Engineer: The target is a bacterial histidine phosphotransferase, or possibly one domain of it. Which site does the binder cover?

Analyst: A mostly helical face, with a hydrophobic patch bordered by charged side chains. The structures are modelled, so every binding effect here is a prediction rather than a measurement.

Engineer: The target sequence is: MADLDWNKEFALEQADDDAALLGELLDIFKDSMISDLAAMKTGMDAGNAAQACEAAHSVKGAALSLGIVGISDVALAIEKDCRAGSLEICKKKYPLLLELQEELKKL

The starting minibinder is: EAEDDDDEKERLAIMLKEAAIFYFKFFYYISYYDDDGDDDDDDEDKEELFRYALPALKRKIRELRRLLDQ

Step one is p.Phe24Met/p.Ser31Tyr/p.Arg65Tyr. Binder Phe24 rests against target Leu25, Ile28, Phe29, Ala62 and Leu66. Binder Ser31 hydrogen-bonds to target Lys60, and binder Arg65 touches target Ala20 and pairs with Glu24. How should the variant rank against the start?

Analyst: Below it in predicted binding, so the start remains the current lead. No reliable pose emerges. Aromatic packing and polar contacts change together, so no single edit takes the blame.

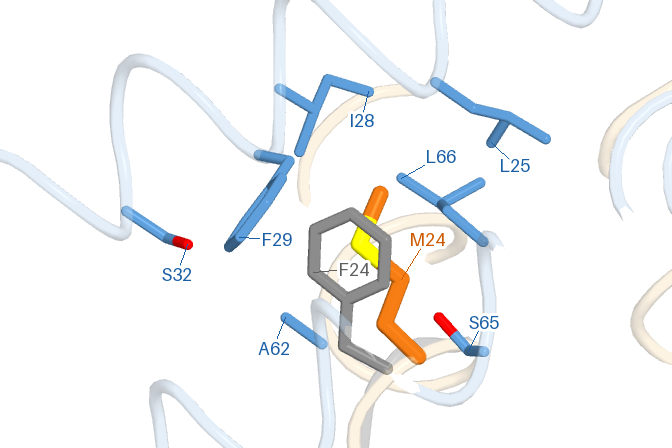
The p.Phe24Met edit, with the old side chain gray, the new one orange, and target residues including Leu25, Ile28 and Phe29 blue. Throughout, dashed lines are the polar contacts of just the one model drawn; the description keeps to bonds found in a majority of the models.

Engineer: Next is p.Tyr28Ser/p.Ile30Arg, on the first helix. Binder Tyr28 hydrogen-bonds to target Glu54 and lies against His57, while binder Ile30 has no steady contact. Does predicted binding go down?

Analyst: No, it goes up, and this becomes the current lead. Binder Ser28 still touches target His57, binder Arg30 finds no steady partner, and binder Phe27 gains target Leu64. A smaller residue at 28 may let the helix settle closer, though neither edit is isolated.

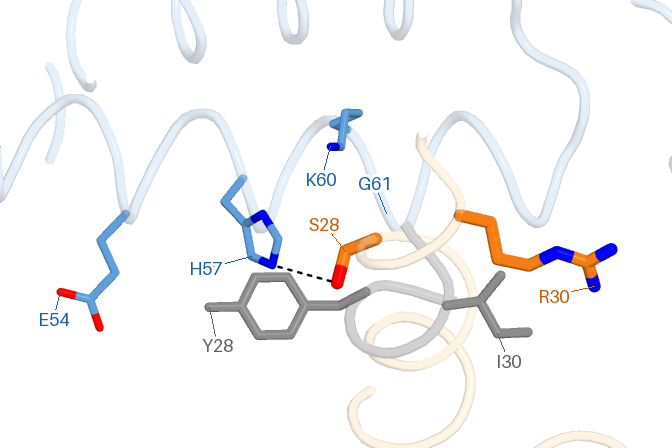
The p.Tyr28Ser/p.Ile30Arg edits with target Glu54, His57, Lys60 and Gly61.

Engineer: Now p.Phe24Leu/p.Arg65Asn. Binder Phe24 fills the hydrophobic patch, and binder Arg65, on the second helix, now pairs with target Asp18 and touches Ala20 and Leu21. Weaker or stronger?

Analyst: Much weaker in the prediction, with no credible pose. Leucine offers less surface than phenylalanine, and asparagine cannot form a salt bridge. Either loss could matter.

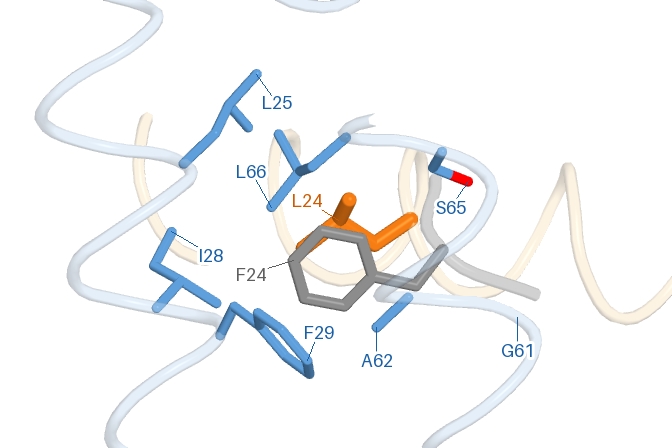
The p.Phe24Leu edit with target Leu25, Ile28, Phe29 and Leu66.

Engineer: In p.Ala20Met/p.Ser28Ile, binder Ala20 starts against target Ile28, and binder Ser28 against target His57. What is the predicted effect?

Analyst: Negative, strongly so. The binder has no dependable placement. Both side chains grow, so crowding is plausible, but I cannot say at which position.

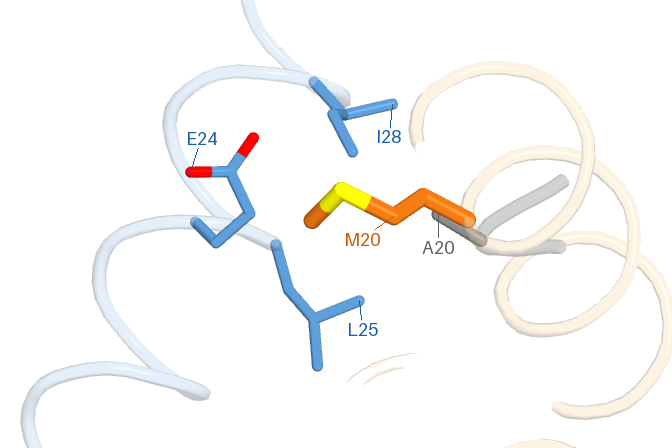
The p.Ala20Met variant laid onto the earlier pose, with target Glu24, Leu25 and Ile28.

Engineer: Then p.Phe27Leu/p.Tyr32Asn/p.Asp39Gly. Binder Phe27 contacts target Gln14, Gly61, Leu64 and Ser65. Binder Tyr32 and loop residue Asp39 have no steady partners. Where does this rank against the current lead?

Analyst: Above it in predicted binding, so all three edits carry forward. The pose shifts. Binder Leu27 keeps target Gln14, binder Gly39 stays free, and binder Asn32 hydrogen-bonds to both the side chain and backbone of target His57.

Binder Ile21 takes over target Ile28 from binder Ala20, and binder Tyr23 bonds to the backbone of target Gln14. Binder Phe24 trades target Leu25 for Ser32, and binder Leu16 leaves target Glu24. The new hydrogen bonds may explain the gain, but the credit is shared.

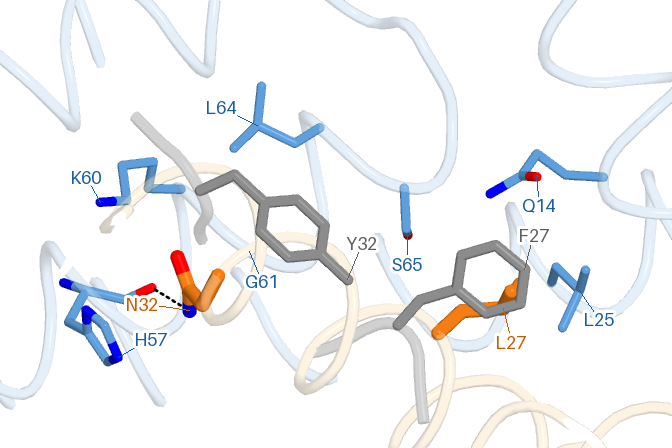
The p.Phe27Leu/p.Tyr32Asn edits, with the old binder laid onto the new pose, beside target Gln14, His57 and Leu64.

Engineer: With p.Lys17Asn/p.Asp36Ser, binder Lys17 only grazes target Glu24 beforehand, while binder Asp36 pairs with target Lys60 near the like-charged Glu79. Does predicted binding fall?

Analyst: No, it stays about level, and the current lead is unchanged. Neither new residue holds a contact, while binder Arg65 gains a salt bridge to target Glu24. Losing an attraction and a repulsion at 36 may roughly cancel.

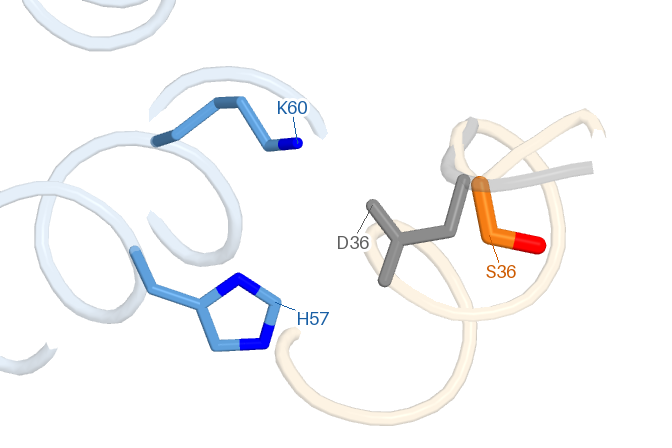
The p.Asp36Ser edit with target His57 and Lys60.

Engineer: Consider p.Arg30Ser/p.Asn32Asp/p.Asp36Glu. Binder Arg30 now hydrogen-bonds to target Gln14, binder Asn32 holds target His57, and binder Asp36 pairs with target Lys60. Stronger or weaker?

Analyst: Far weaker, as modelled, and the pose becomes uncertain. The binder loses hydrogen-bond donors and grows more negative, which may suit this acid-bordered site poorly.

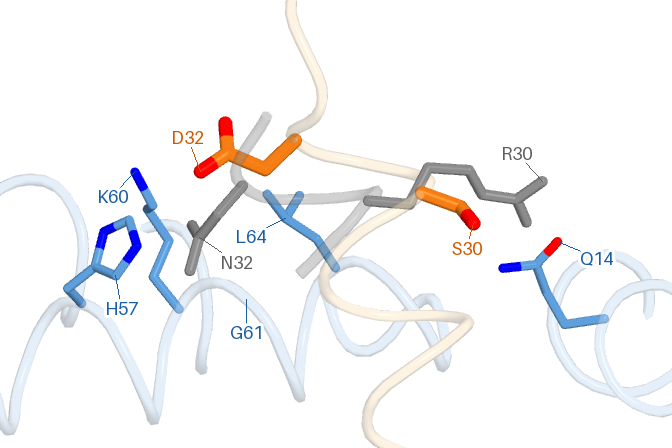
The p.Asn32Asp/p.Arg30Ser edits with target Gln14, His57 and Lys60.

Engineer: What about p.Lys58Glu alone? Binder Lys58, on the second helix, lies against target Asp16. The expected effect?

Analyst: Negative, by a wide margin, with no trustworthy pose. Glutamate probably repels the target loop carrying Asp16 and Asp18.

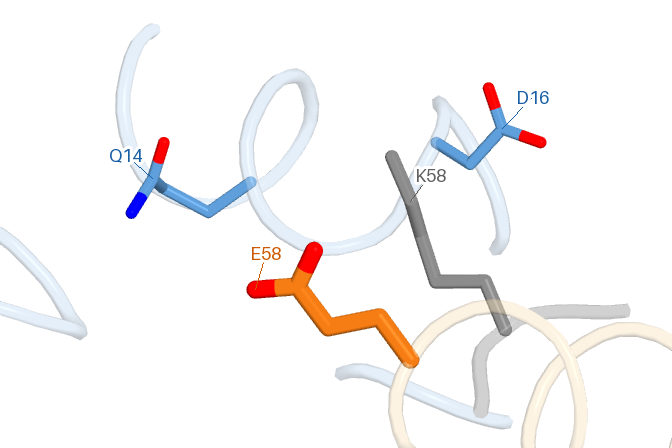
The p.Lys58Glu edit with target Gln14 and Asp16.

Engineer: The next step is p.Tyr23Phe/p.Ser28Arg. Binder Tyr23 bonds to the target's Gln14 backbone and touches Leu25. Binder Ser28 now sits against target Gly61. How does it rank?

Analyst: Far below the current lead in predicted binding, without a settled pose. Phenylalanine lacks tyrosine's hydrogen-bonding hydroxyl, and arginine may not fit where the helices approach so closely.

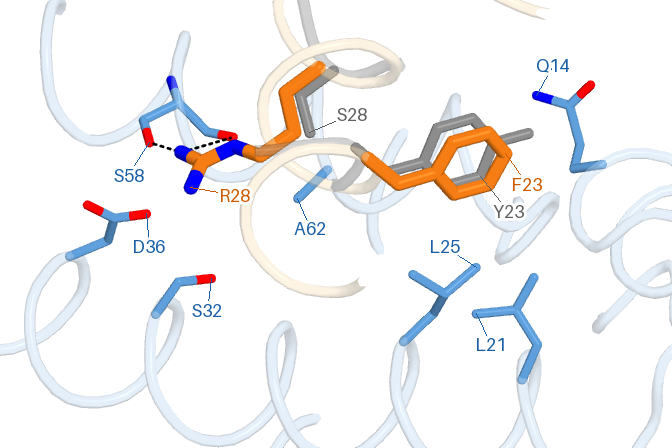
The p.Tyr23Phe/p.Ser28Arg edits with target Gln14, Leu25, Ser32 and Ala62.

Engineer: Take p.Arg30Glu/p.Ser31Asn/p.Arg65Tyr. Binder Arg30 bonds to target Gln14. Binder Ser31 nestles against target Leu64 and Ser65, bonding to the latter's backbone. Binder Arg65 pairs with target Asp18 and touches Ala20. Does predicted binding drop?

Analyst: Yes, steeply, and no convincing pose remains. Removing positive charge or enlarging a snug serine could each be responsible.

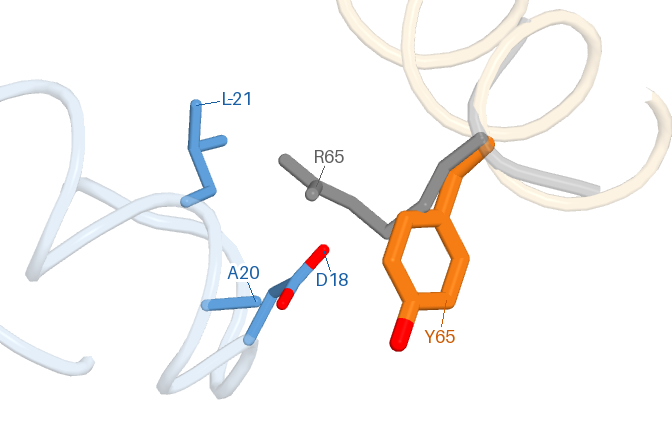
The p.Arg65Tyr variant laid onto the earlier pose, with target Asp18, Ala20 and Leu21.

Engineer: Now p.Ser31Val/p.Arg62Gly. Binder Ser31 has those same contacts, and binder Arg62 forms a salt bridge with target Asp16. Weaker or stronger?

Analyst: Much weaker by prediction, with no reliable placement. Valine has no hydroxyl to offer the target backbone, while glycine removes the charge and may loosen the second helix.

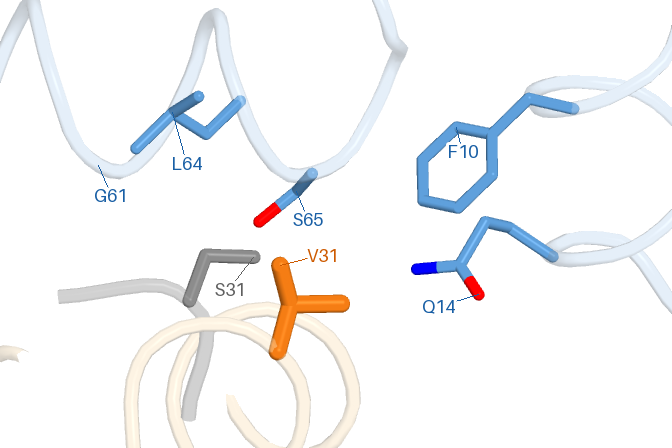
The p.Ser31Val edit with target Gln14, Leu64 and Ser65.

Engineer: In the current lead, binder Ala20 only brushes target Glu24, Leu25 and Ile28. What is the predicted effect of p.Ala20Glu?

Analyst: Positive, and large, so it becomes the current lead. Binder Glu20 lies against target Glu24 despite their like charges, and binder Ile61 loses target Leu21. These contacts do not explain the gain.

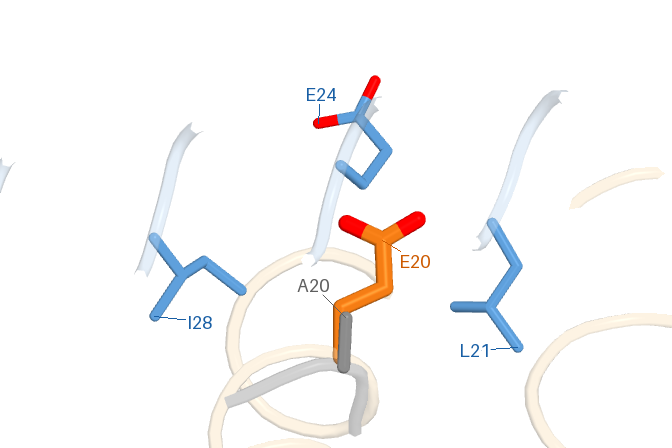
The p.Ala20Glu edit with target Leu21, Glu24 and Ile28.

Engineer: Next, p.Tyr23His/p.Ser31Val. Binder Tyr23 bonds to the target's Gln14 backbone and covers Leu21 and Leu25, while binder Ser31 bonds to the target's Ser65 backbone. Where does the variant rank?

Analyst: Far below the current lead in computed binding, with the pose unresolved. Histidine has a shorter reach than tyrosine and valine lacks a hydroxyl, so both backbone bonds may be lost.

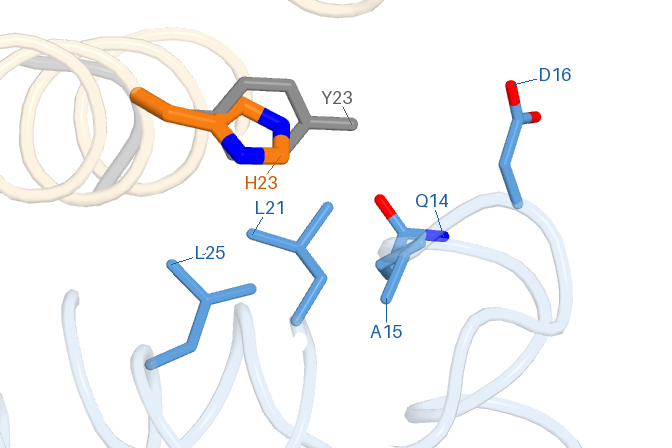
The p.Tyr23His edit with target Gln14, Leu21 and Leu25.

Engineer: Now p.Asn32Asp by itself, where binder Asn32 grips the side chain and backbone of target His57. Does predicted binding go down?

Analyst: Yes, sharply. Binder Asp32 keeps a hydrogen bond to target His57 but loses the backbone bond and the packing. Salt bridges from binder Asp36 to target Lys60 and binder Arg62 to target Asp16 also disappear. The likely cause is that asparagine's amide can donate to a backbone carbonyl, which a carboxylate cannot.

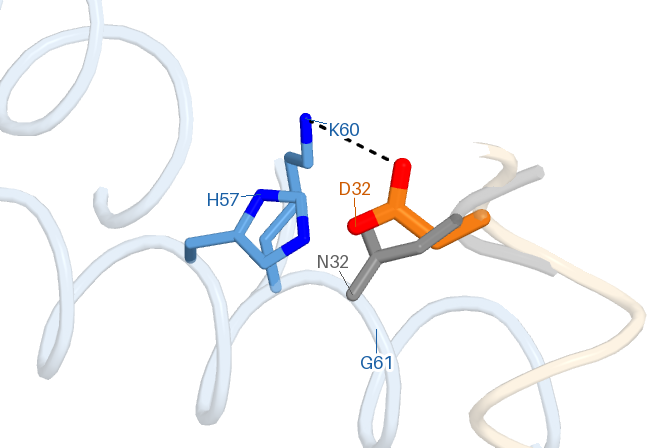
The p.Asn32Asp edit with target His57, Lys60 and Gly61.

Engineer: Then p.Tyr23Asn/p.Asp35Leu. Binder Tyr23 still contacts target Gln14, Leu21 and Leu25. Binder Asp35, on the first helix, pairs with target Lys60 and touches Leu64. Stronger or weaker?

Analyst: Far weaker, as predicted. Binder Asn23 loses the backbone bond and scarcely reaches the leucines, and binder Leu27 loses target Gln14. Binder Leu35 rests on target Lys60 and Leu64 without a salt bridge. I suspect position 23, since every variant replacing that tyrosine fares badly, though none isolates it.

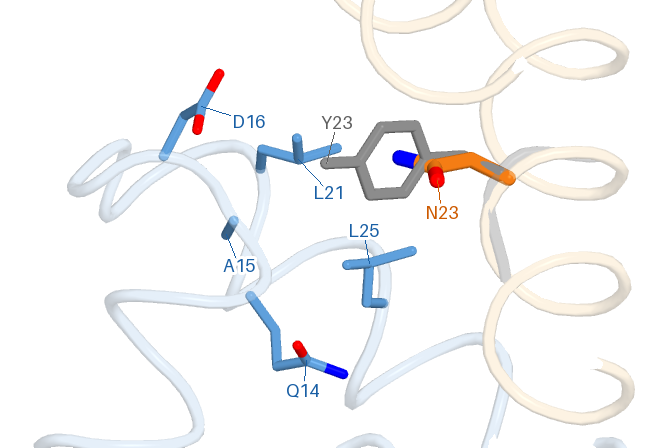
The p.Tyr23Asn edit with target Gln14, Leu21 and Leu25.

Engineer: Consider p.Asp35Phe/p.Lys58His. Binder Asp35 contacts target Lys60 and Leu64. Binder Lys58 now forms salt bridges with target Asp16 and Asp18 and touches Leu21. The predicted effect?

Analyst: Positive, and both edits carry forward. Binder Phe35 settles on target Leu64 and Leu76, and binder His58 hydrogen-bonds to both aspartates. Binder Tyr23 gains target Ala15, while binder Arg62 loses target Asp16. Added hydrophobic contact, with the acidic loop still engaged, may account for the improvement, though the edits cannot be separated.

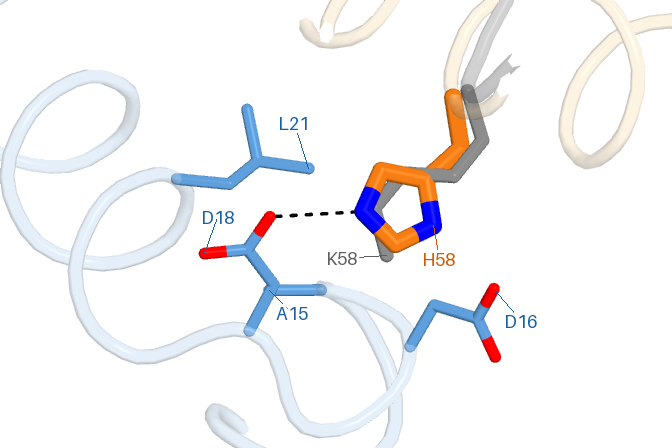
The p.Lys58His edit with target Ala15, Asp16, Asp18 and Leu21.

Engineer: Which design is best overall?

Analyst: That last one. It has a confidently modelled interface and ranks far above the start in predicted binding. Its sequence is: EAEDDDDEKERLAIMLKEAEIFYFKFLSYRSNYDFDGDGDDDDEDKEELFRYALPALHRKIRELRRLLDQ

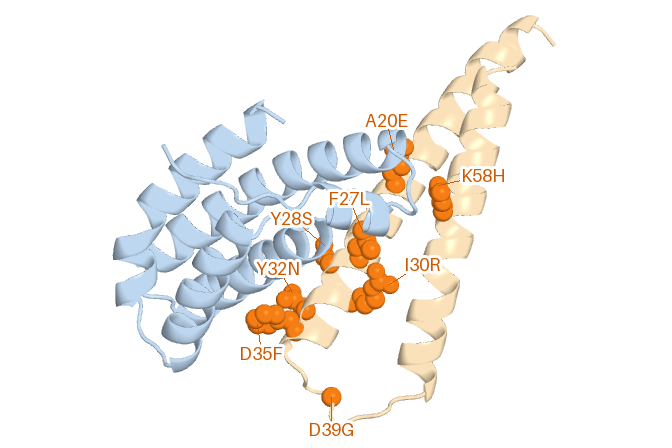
The final complex, with the target pale blue, the binder pale orange, and side chains that differ from the start as orange spheres.

Engineer: What does this target want from a binder?

Analyst: The predictions favor a first helix with hydrophobic and polar anchors. Binder Phe24 and Ile21 cover the patch around target Ile28, and binder Phe35 reaches target Leu64 and Leu76. Binder Tyr23, Ser31 and Asn32 hydrogen-bond to the target backbone at Gln14, Ser65 and His57, while small Ser28 fits against target Gly61. On the second helix, they favor a donor or positive charge facing the target's acidic loop, as with binder His58 and Arg65. Glutamate is favored at binder position 20, for unclear reasons.

The clearest things to avoid, each shown by a single edit, are aspartate at binder position 32 and glutamate at 58. Combined edits also argue, less firmly, against enlarging binder Ser28 or Ser31 and against replacing binder Tyr23, Phe24, Arg30 or Arg65.